The target is the excisionase family DNA binding protein from Nonomuraea rubra.

Target sequence: MQTEEPITSVGRTETVACAACVGARFMSVGEAETVLGASKEYLYSGLRNGKFPGTSYGRARVILRSFVEEFVAQVETGRRIEFEEFAAEWRNSLEAAS

Starting minibinder: HNLEYLLKLNLKAMSLDERIRVADEMIQAAKEHLEQGKVDEVTAEKLKRIIDRAAFIYHDYVEKIGEAGLSPEMERKFDQVEALARELQRQVNQ

Predicted starting complex, target first:
């Protein structure tokens, strides 16, 4: 439960907002833009339309951190997969597990 | 305005204020098309893209301007985006 990972944030102020559980389960669209190199519009549209796993609160939309991290990990191992293909696999795996 | 014209505008060449004006035009165009009723599949896809892009423009504006950008006027724009998205879905389902 105490999963604080201080190195996952620039400082304590960001961790107060979302990272009471360090490595917060979600990342902002801005953080995802930095990690993925994808535009904010692309990410926002995918979240708005249910293509990428995430949620919203008020005017903010956030993307599931594990989804982004797993995509990056698979690409780093040499898997040739496009982001939208990976997103489709993620959605399909959730259906199969339910 | 013609939906294809709006979808092809180069937003990156525009100031934030110009982008808001474009998003307002997108919303007005979507409203006019949906008020006519009975959109075909091609038009529905364009309307979805128009509504999604307007939503992004409003979101990006607030993010860049900060909390001062989330005025009552801006809240109404977000509400209008969502109302049009619901109406588009309703028409697509009929």
């Amino acid at each position: 439960m105490q999963t604080e990972e201080p190195i996952t944030s620039v400082g304590r102020t960001e961790t107060v907002a979302c990272a009471a559980c360090v490595g917060a389960r979600f990342m902002s669209v801005g953080e995802a833009e930095t990690v993925l190199g994808a535009s904010k519009e692309y990410l926002y549209s995918g979240l708005r339309n249910g293509k990428f796993p995430g949620t919203s609160y008020g005017r903010a939309r956030v993307i599931l951190r594990s989804f982004v991290e797993e995509f990056v990990a698979q690409v780093e191992t040499g898997r040739r997969i496009e982001f939208e293909e990976f997103a489709a696999e993620w959605r399909n795996s959730l259906e199969a597990a339910s | 305005h013609n939906l294809e014209y709006l979808l092809k505008l180069n937003l990156k060449a525009m100031s934030l204020d110009e982008r808001i004006r474009v998003a307002d035009e997108m919303i007005q165009a979507a409203k006019e098309h949906l008020e006519q009723g009975k959109v075909d599949e091609v038009t529905a896809e364009k309307l979805k893209r128009i509504i999604d892009r307007a939503a992004f423009i409003y979101h990006d504006y607030v993010e860049k301007i900060g909390e001062a950008g989330l005025s009552p006027e801006m809240e109404r724009k977000f509400d209008q985006v969502e109302a049009l998205a619901r109406e588009l879905q309703r028409q697509v389902n009929q």

Every structure and binding outcome described here is computed, and none has been measured.

The first variant is F56Y+F78Y. In the starting design, F56 on the binder's third helix rests against the target's K40, E41 and Y44, while F78 on its fourth helix lies against the target's loop residue R59. Assuming the binder acquires both swaps, the complex is predicted to be far less stable. No reliable bound arrangement emerges, and the effects of the two added hydroxyls cannot be separated. The starting sequence remains the working design.

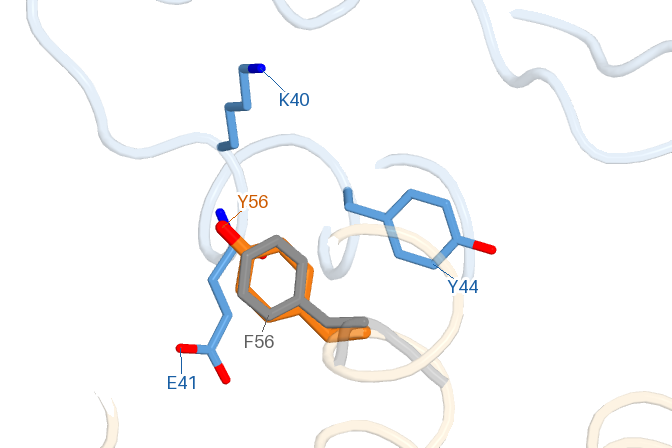
F56Y overlaid on the starting pose, with the old side chain in gray, the new one in orange and target residues K40, E41 and Y44 in blue. Here and below, any dashes link polar atoms that lie close in one sampled model; the description keeps to bonds found in a majority of the models.

R53H+E63W replaces two charged residues on helix 3, which form salt bridges with the target's E41 and K40, respectively. If this pair is applied, predicted binding drops sharply. The binder's placement becomes uncertain, plausibly because neither histidine nor tryptophan supplies the charge it replaces. Neither swap is kept.

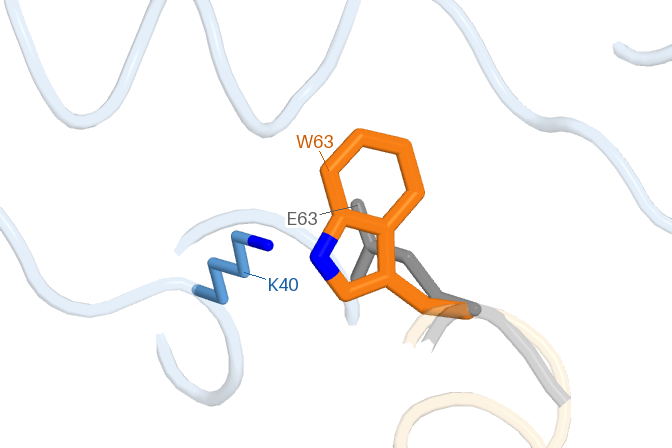
E63W overlaid on the starting pose, beside target K40.

R53P+F78W changes the binder's salt-bridge partner for target E41 and the ring that lies against target R59. What it produces is weaker predicted binding, so it is set aside. There is no dependable pose to inspect. Proline removes a charge and tends to disrupt helices, but the bulkier tryptophan could also contribute.

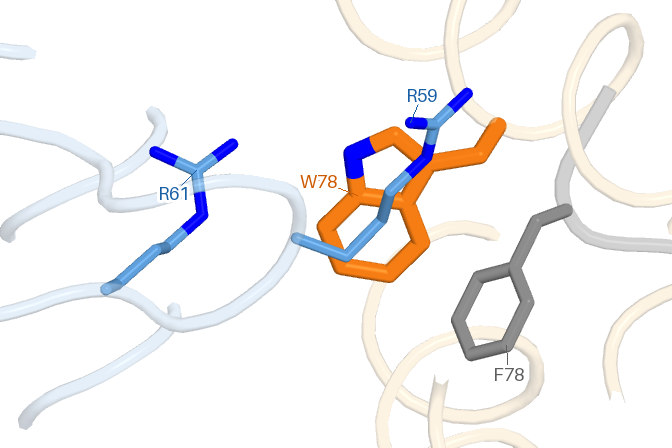
F78W with target residues R59 and R61.

F56W enlarges the binder ring that meets the target's K40, E41 and Y44. With this swap, the complex is expected to be much less stable, and F56 stays. The binder has no clear docking position, which may mean that the fused rings of tryptophan fit this patch poorly.

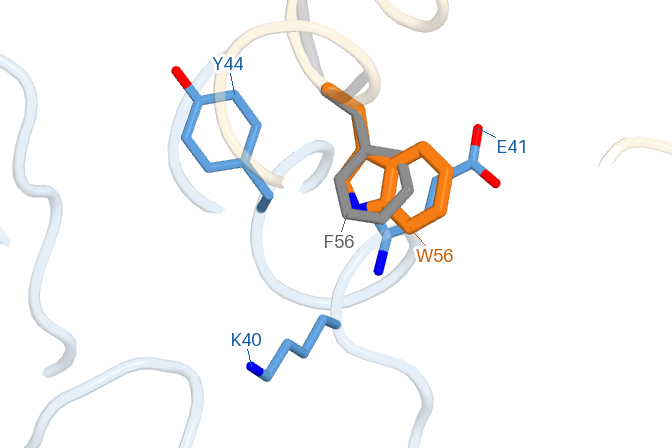
F56W overlaid on the starting pose, among target K40, E41 and Y44.

D52V+F56L alters neighboring turns of helix 3. Binder D52 forms a salt bridge with target R48 and a hydrogen bond with target N49, while F56 covers the target's K40, E41 and Y44. If both swaps are made, modelled binding falls steeply, and the pair is dropped. No convincing pose remains. Valine cannot make aspartate's polar contacts and leucine lacks a flat ring, so either could be responsible.

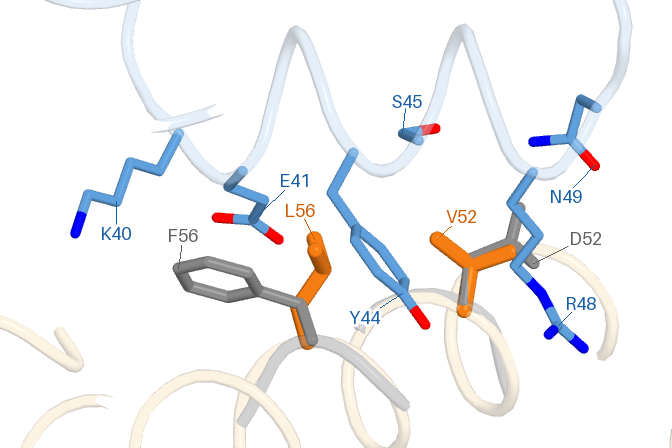
D52V+F56L overlaid on the starting pose, with target K40, E41, Y44, S45, R48 and N49.

H59N puts a small amide on helix 3 in place of a histidine that leans on target Y44. The result is tighter predicted binding, and H59N enters the working design. The asparagine keeps the contact with Y44 and adds a hydrogen bond to the backbone of target R59. Its compact polar group probably suits this spot between the target's helix and loop.

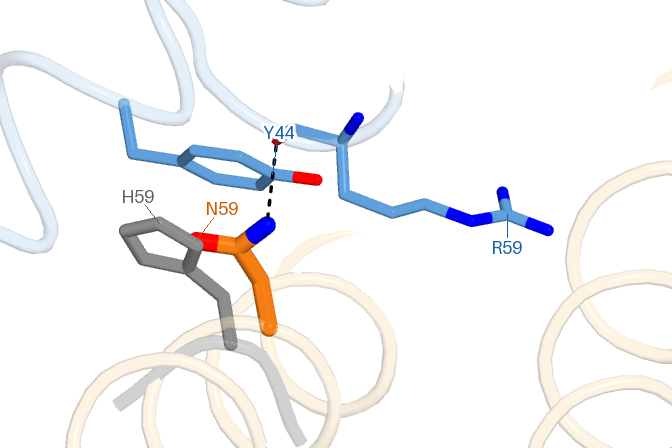
H59N with target residues Y44 and R59.

F56Y+A85G combines a change to the ring facing target K40, E41 and Y44 with one on helix 4, where A85 only grazes target R48. Assuming the working design takes on both, the computed complex is far less stable, and neither is retained. The binding geometry is unresolved, and this pair alone cannot show which swap matters.

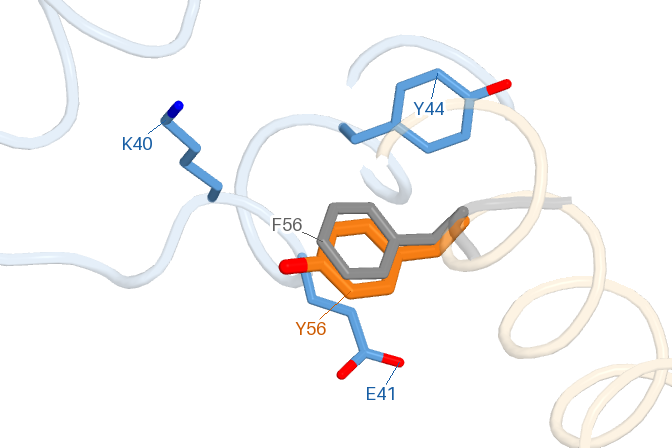
F56Y from the paired variant, overlaid on the working design's pose near target K40, E41 and Y44.

F56Y by itself adds just a hydroxyl to the ring lying across target K40, E41 and Y44. When it is applied, predicted binding goes down a long way, so the working design keeps F56. The hydroxyl is apparently hard to accommodate in this particular sequence, although without a trustworthy pose the cause is unclear.

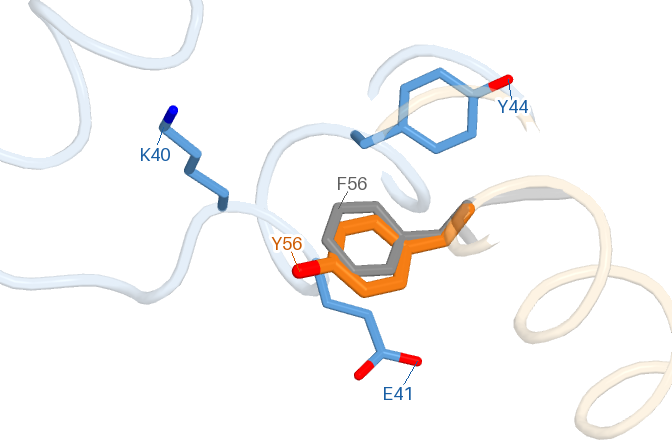
F56Y alone, overlaid on the working design's pose near target K40, E41 and Y44.

A85G by itself removes the methyl group that brushes target R48. What this produces is much weaker modelled binding, and A85 stays. The binder is no longer placed with confidence, which the loss of so light a contact hardly explains. Glycine makes a backbone more flexible, so a likelier cause is a loosened helix 4.

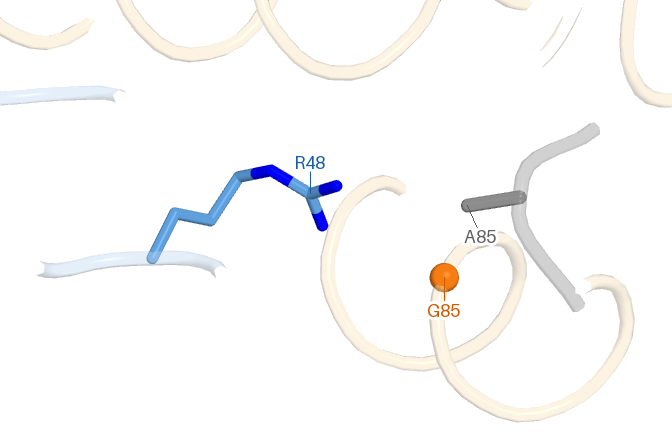
A85G beside target R48.

F56L, now without D52V, offers the target's K40, E41 and Y44 a branched side chain in place of the aromatic one. With leucine there, the complex is predicted to be far less stable, and the swap is discarded. No well-defined pose is found. Hydrophobicity alone seems insufficient, perhaps because a flat ring better covers Y44 and the carbon stems of K40 and E41.

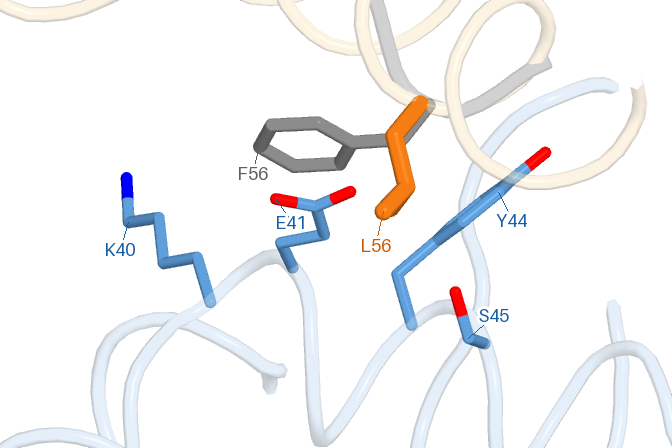
F56L overlaid on the working design's pose, with target K40, E41, Y44 and S45.

Y61Q changes a helix 3 residue that makes no consistent contact with the target. If it is applied, predicted binding goes up, and the working design becomes H59N+Y61Q. The glutamine has no lasting target contact either, but nearby binder E63 gains a hydrogen bond to the backbone of target G30. The benefit is presumably indirect, perhaps a small adjustment in how the helix sits.

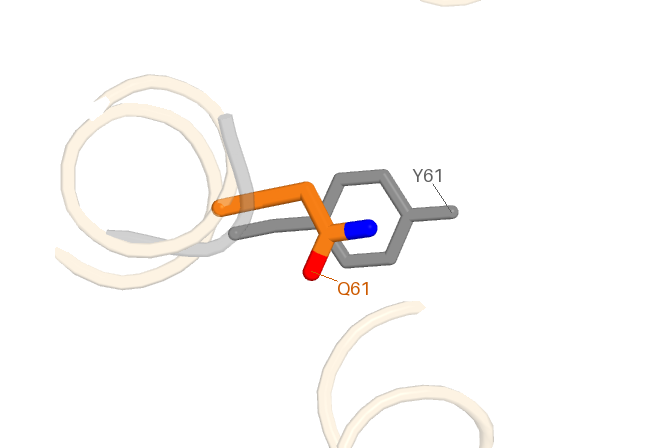
Y61Q, with the earlier binder overlaid on the new pose and no target residue near enough to draw.

N59D gives a negative charge to the binder residue resting on target Y44. Assuming the binder acquires it, the complex is expected to be about as stable as before, so N59 stays. The aspartate still touches Y44 and forms salt bridges with target R48 and R61. Binder E82 also gains a bridge to target R59, and the backbone of binder D52 gains a hydrogen bond to target R48. However, D52 loses its bridge to R48, and binder K48 and D52 both lose their hydrogen bonds to target N49. The gains and losses appear to cancel.

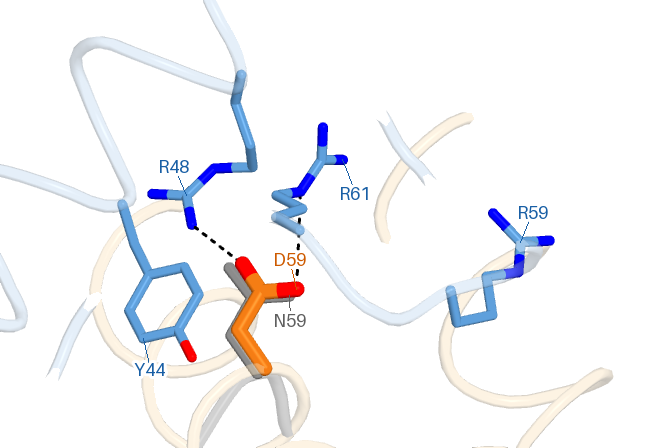
N59D with target Y44, R48, R59 and R61, the earlier binder overlaid on the new pose.

E63L+D79E involves both contact helices. Binder E63 now forms a salt bridge with target K40 and hydrogen bonds with target Y44 and the G30 backbone, while binder D79 pairs with target R59. If both swaps are made, computed binding falls sharply, and they are left behind. The pose is uncertain. Leucine can make none of E63's polar contacts, though the longer acid at position 79 may also cost something.

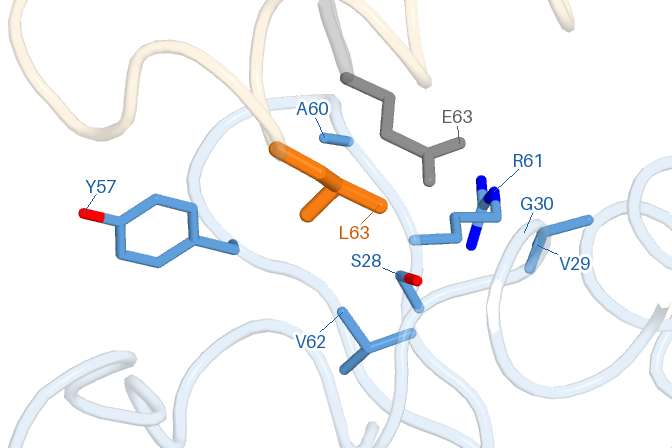
E63L with target residues S28, V29, G30, Y57, A60, R61 and V62.

R53Y exchanges the binder arginine that pairs with target E41 for a neutral aromatic residue. It yields far weaker predicted binding, and R53 is kept. No reliable docking emerges. Because this swap comes alone, it suggests more directly than the earlier pairs that a long, positive side chain matters opposite E41.

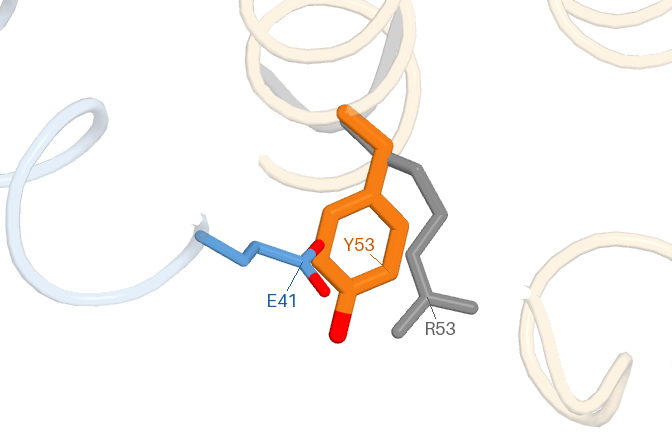
R53Y overlaid on the working design's pose, opposite target E41.

F56K+F78W replaces the ring on target K40, E41 and Y44 with lysine and enlarges the ring on target R59. With both in place, the modelled complex is much less stable, so the working design is unchanged. The binder finds no clear position. Lysine removes the aromatic surface and may repel target K40, but F78W has not been tested alone and could share the blame.

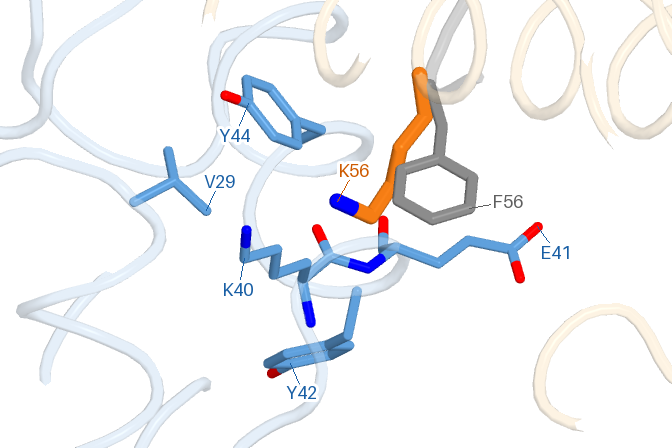
F56K overlaid on the working design's pose, with target V29, K40, E41, Y42 and Y44.

N59L trades the binder amide against target Y44 for a nonpolar group of similar size. If it is applied, expected binding goes down steeply, and N59 remains. The binder adopts a different pose, with the leucine against the target's F26, P53, G54, T55 and L64. Since histidine, asparagine and aspartate all support the original site, position 59 seems to need polarity.

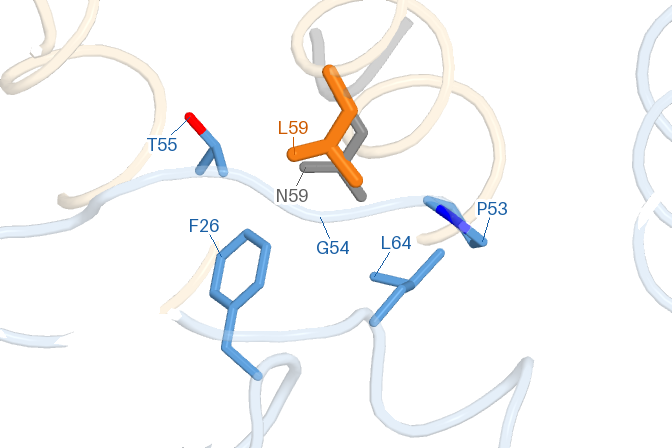
N59L with target F26, P53, G54, T55 and L64, the earlier binder overlaid on the new pose.

F56Y+F78M adds a hydroxyl to the ring on target K40, E41 and Y44, and replaces the ring on target R59 with a flexible methionine. What the pair produces is tighter predicted binding, and both swaps join the working design. Y56 and M78 keep their predecessors' partners. Elsewhere, the backbone of binder N59 gains a hydrogen bond to target Y44. Around target R59, binder E67 comes into contact, L70 loses contact, and E75 trades its salt bridge for packing. Methionine may let the binder settle differently around that loop. Still, F78M is never tested alone, and the earlier F56Y variants all lack Y61Q, so neither swap can take the credit. A swap that is harmful in one sequence can be part of an improvement in another.

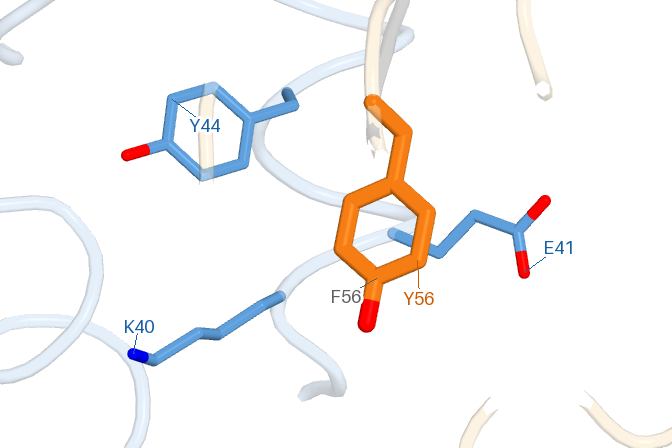
F56Y with target residues K40, E41 and Y44.

The best design overall is H59N+Y61Q+F56Y+F78M, which is predicted to bind far better than the start and has a confidently modelled interface.

Final sequence: HNLEYLLKLNLKAMSLDERIRVADEMIQAAKEHLEQGKVDEVTAEKLKRIIDRAAYIYNDQVEKIGEAGLSPEMERKMDQVEALARELQRQVNQ

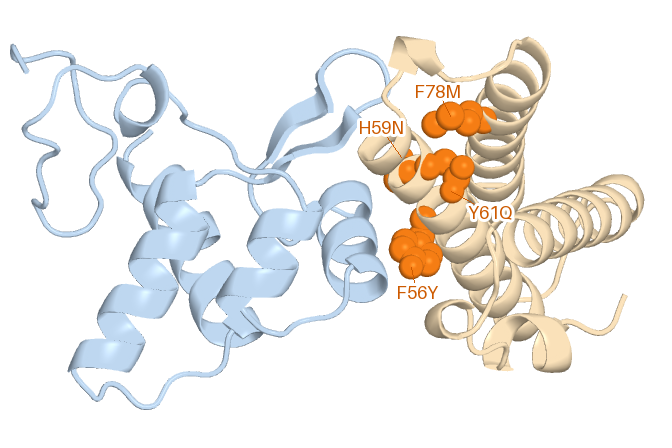
The whole final complex, with the target in pale blue, the binder in pale orange and the side chains that differ from the start as orange spheres.

The predictions favor a binder that meets this largely positive surface with acidic side chains around an aromatic contact. On helix 3, D52 pairs with target R48, and both D52 and binder K48 hydrogen-bond to target N49. Binder D60 and E63 pair with target K40, and E63 also reaches the target's Y44 and G30 backbone. On helix 4, D79 and E82 pair with target R59 and R48, respectively. The charges reverse at binder position 53, where arginine is favored opposite target E41.

Position 56 does best with a single aromatic ring across target K40, E41 and Y44: phenylalanine, or tyrosine in the company of M78 and Q61. Position 59 favors a small polar residue, with asparagine and aspartate about equal. Binder A55 rests on target R48, while V62, E67, E75 and M78 gather around target R59. Away from direct contact, glutamine is favored over tyrosine at binder position 61.

The predictions argue against tryptophan or leucine at 56, tyrosine at 53, leucine at 59 and glycine at 85, each of which is costly alone. Removing the acid at 52 or 63, or introducing histidine or proline at 53, lysine at 56 or a larger aromatic at 78, also looks unfavorable, though that evidence comes only from paired swaps.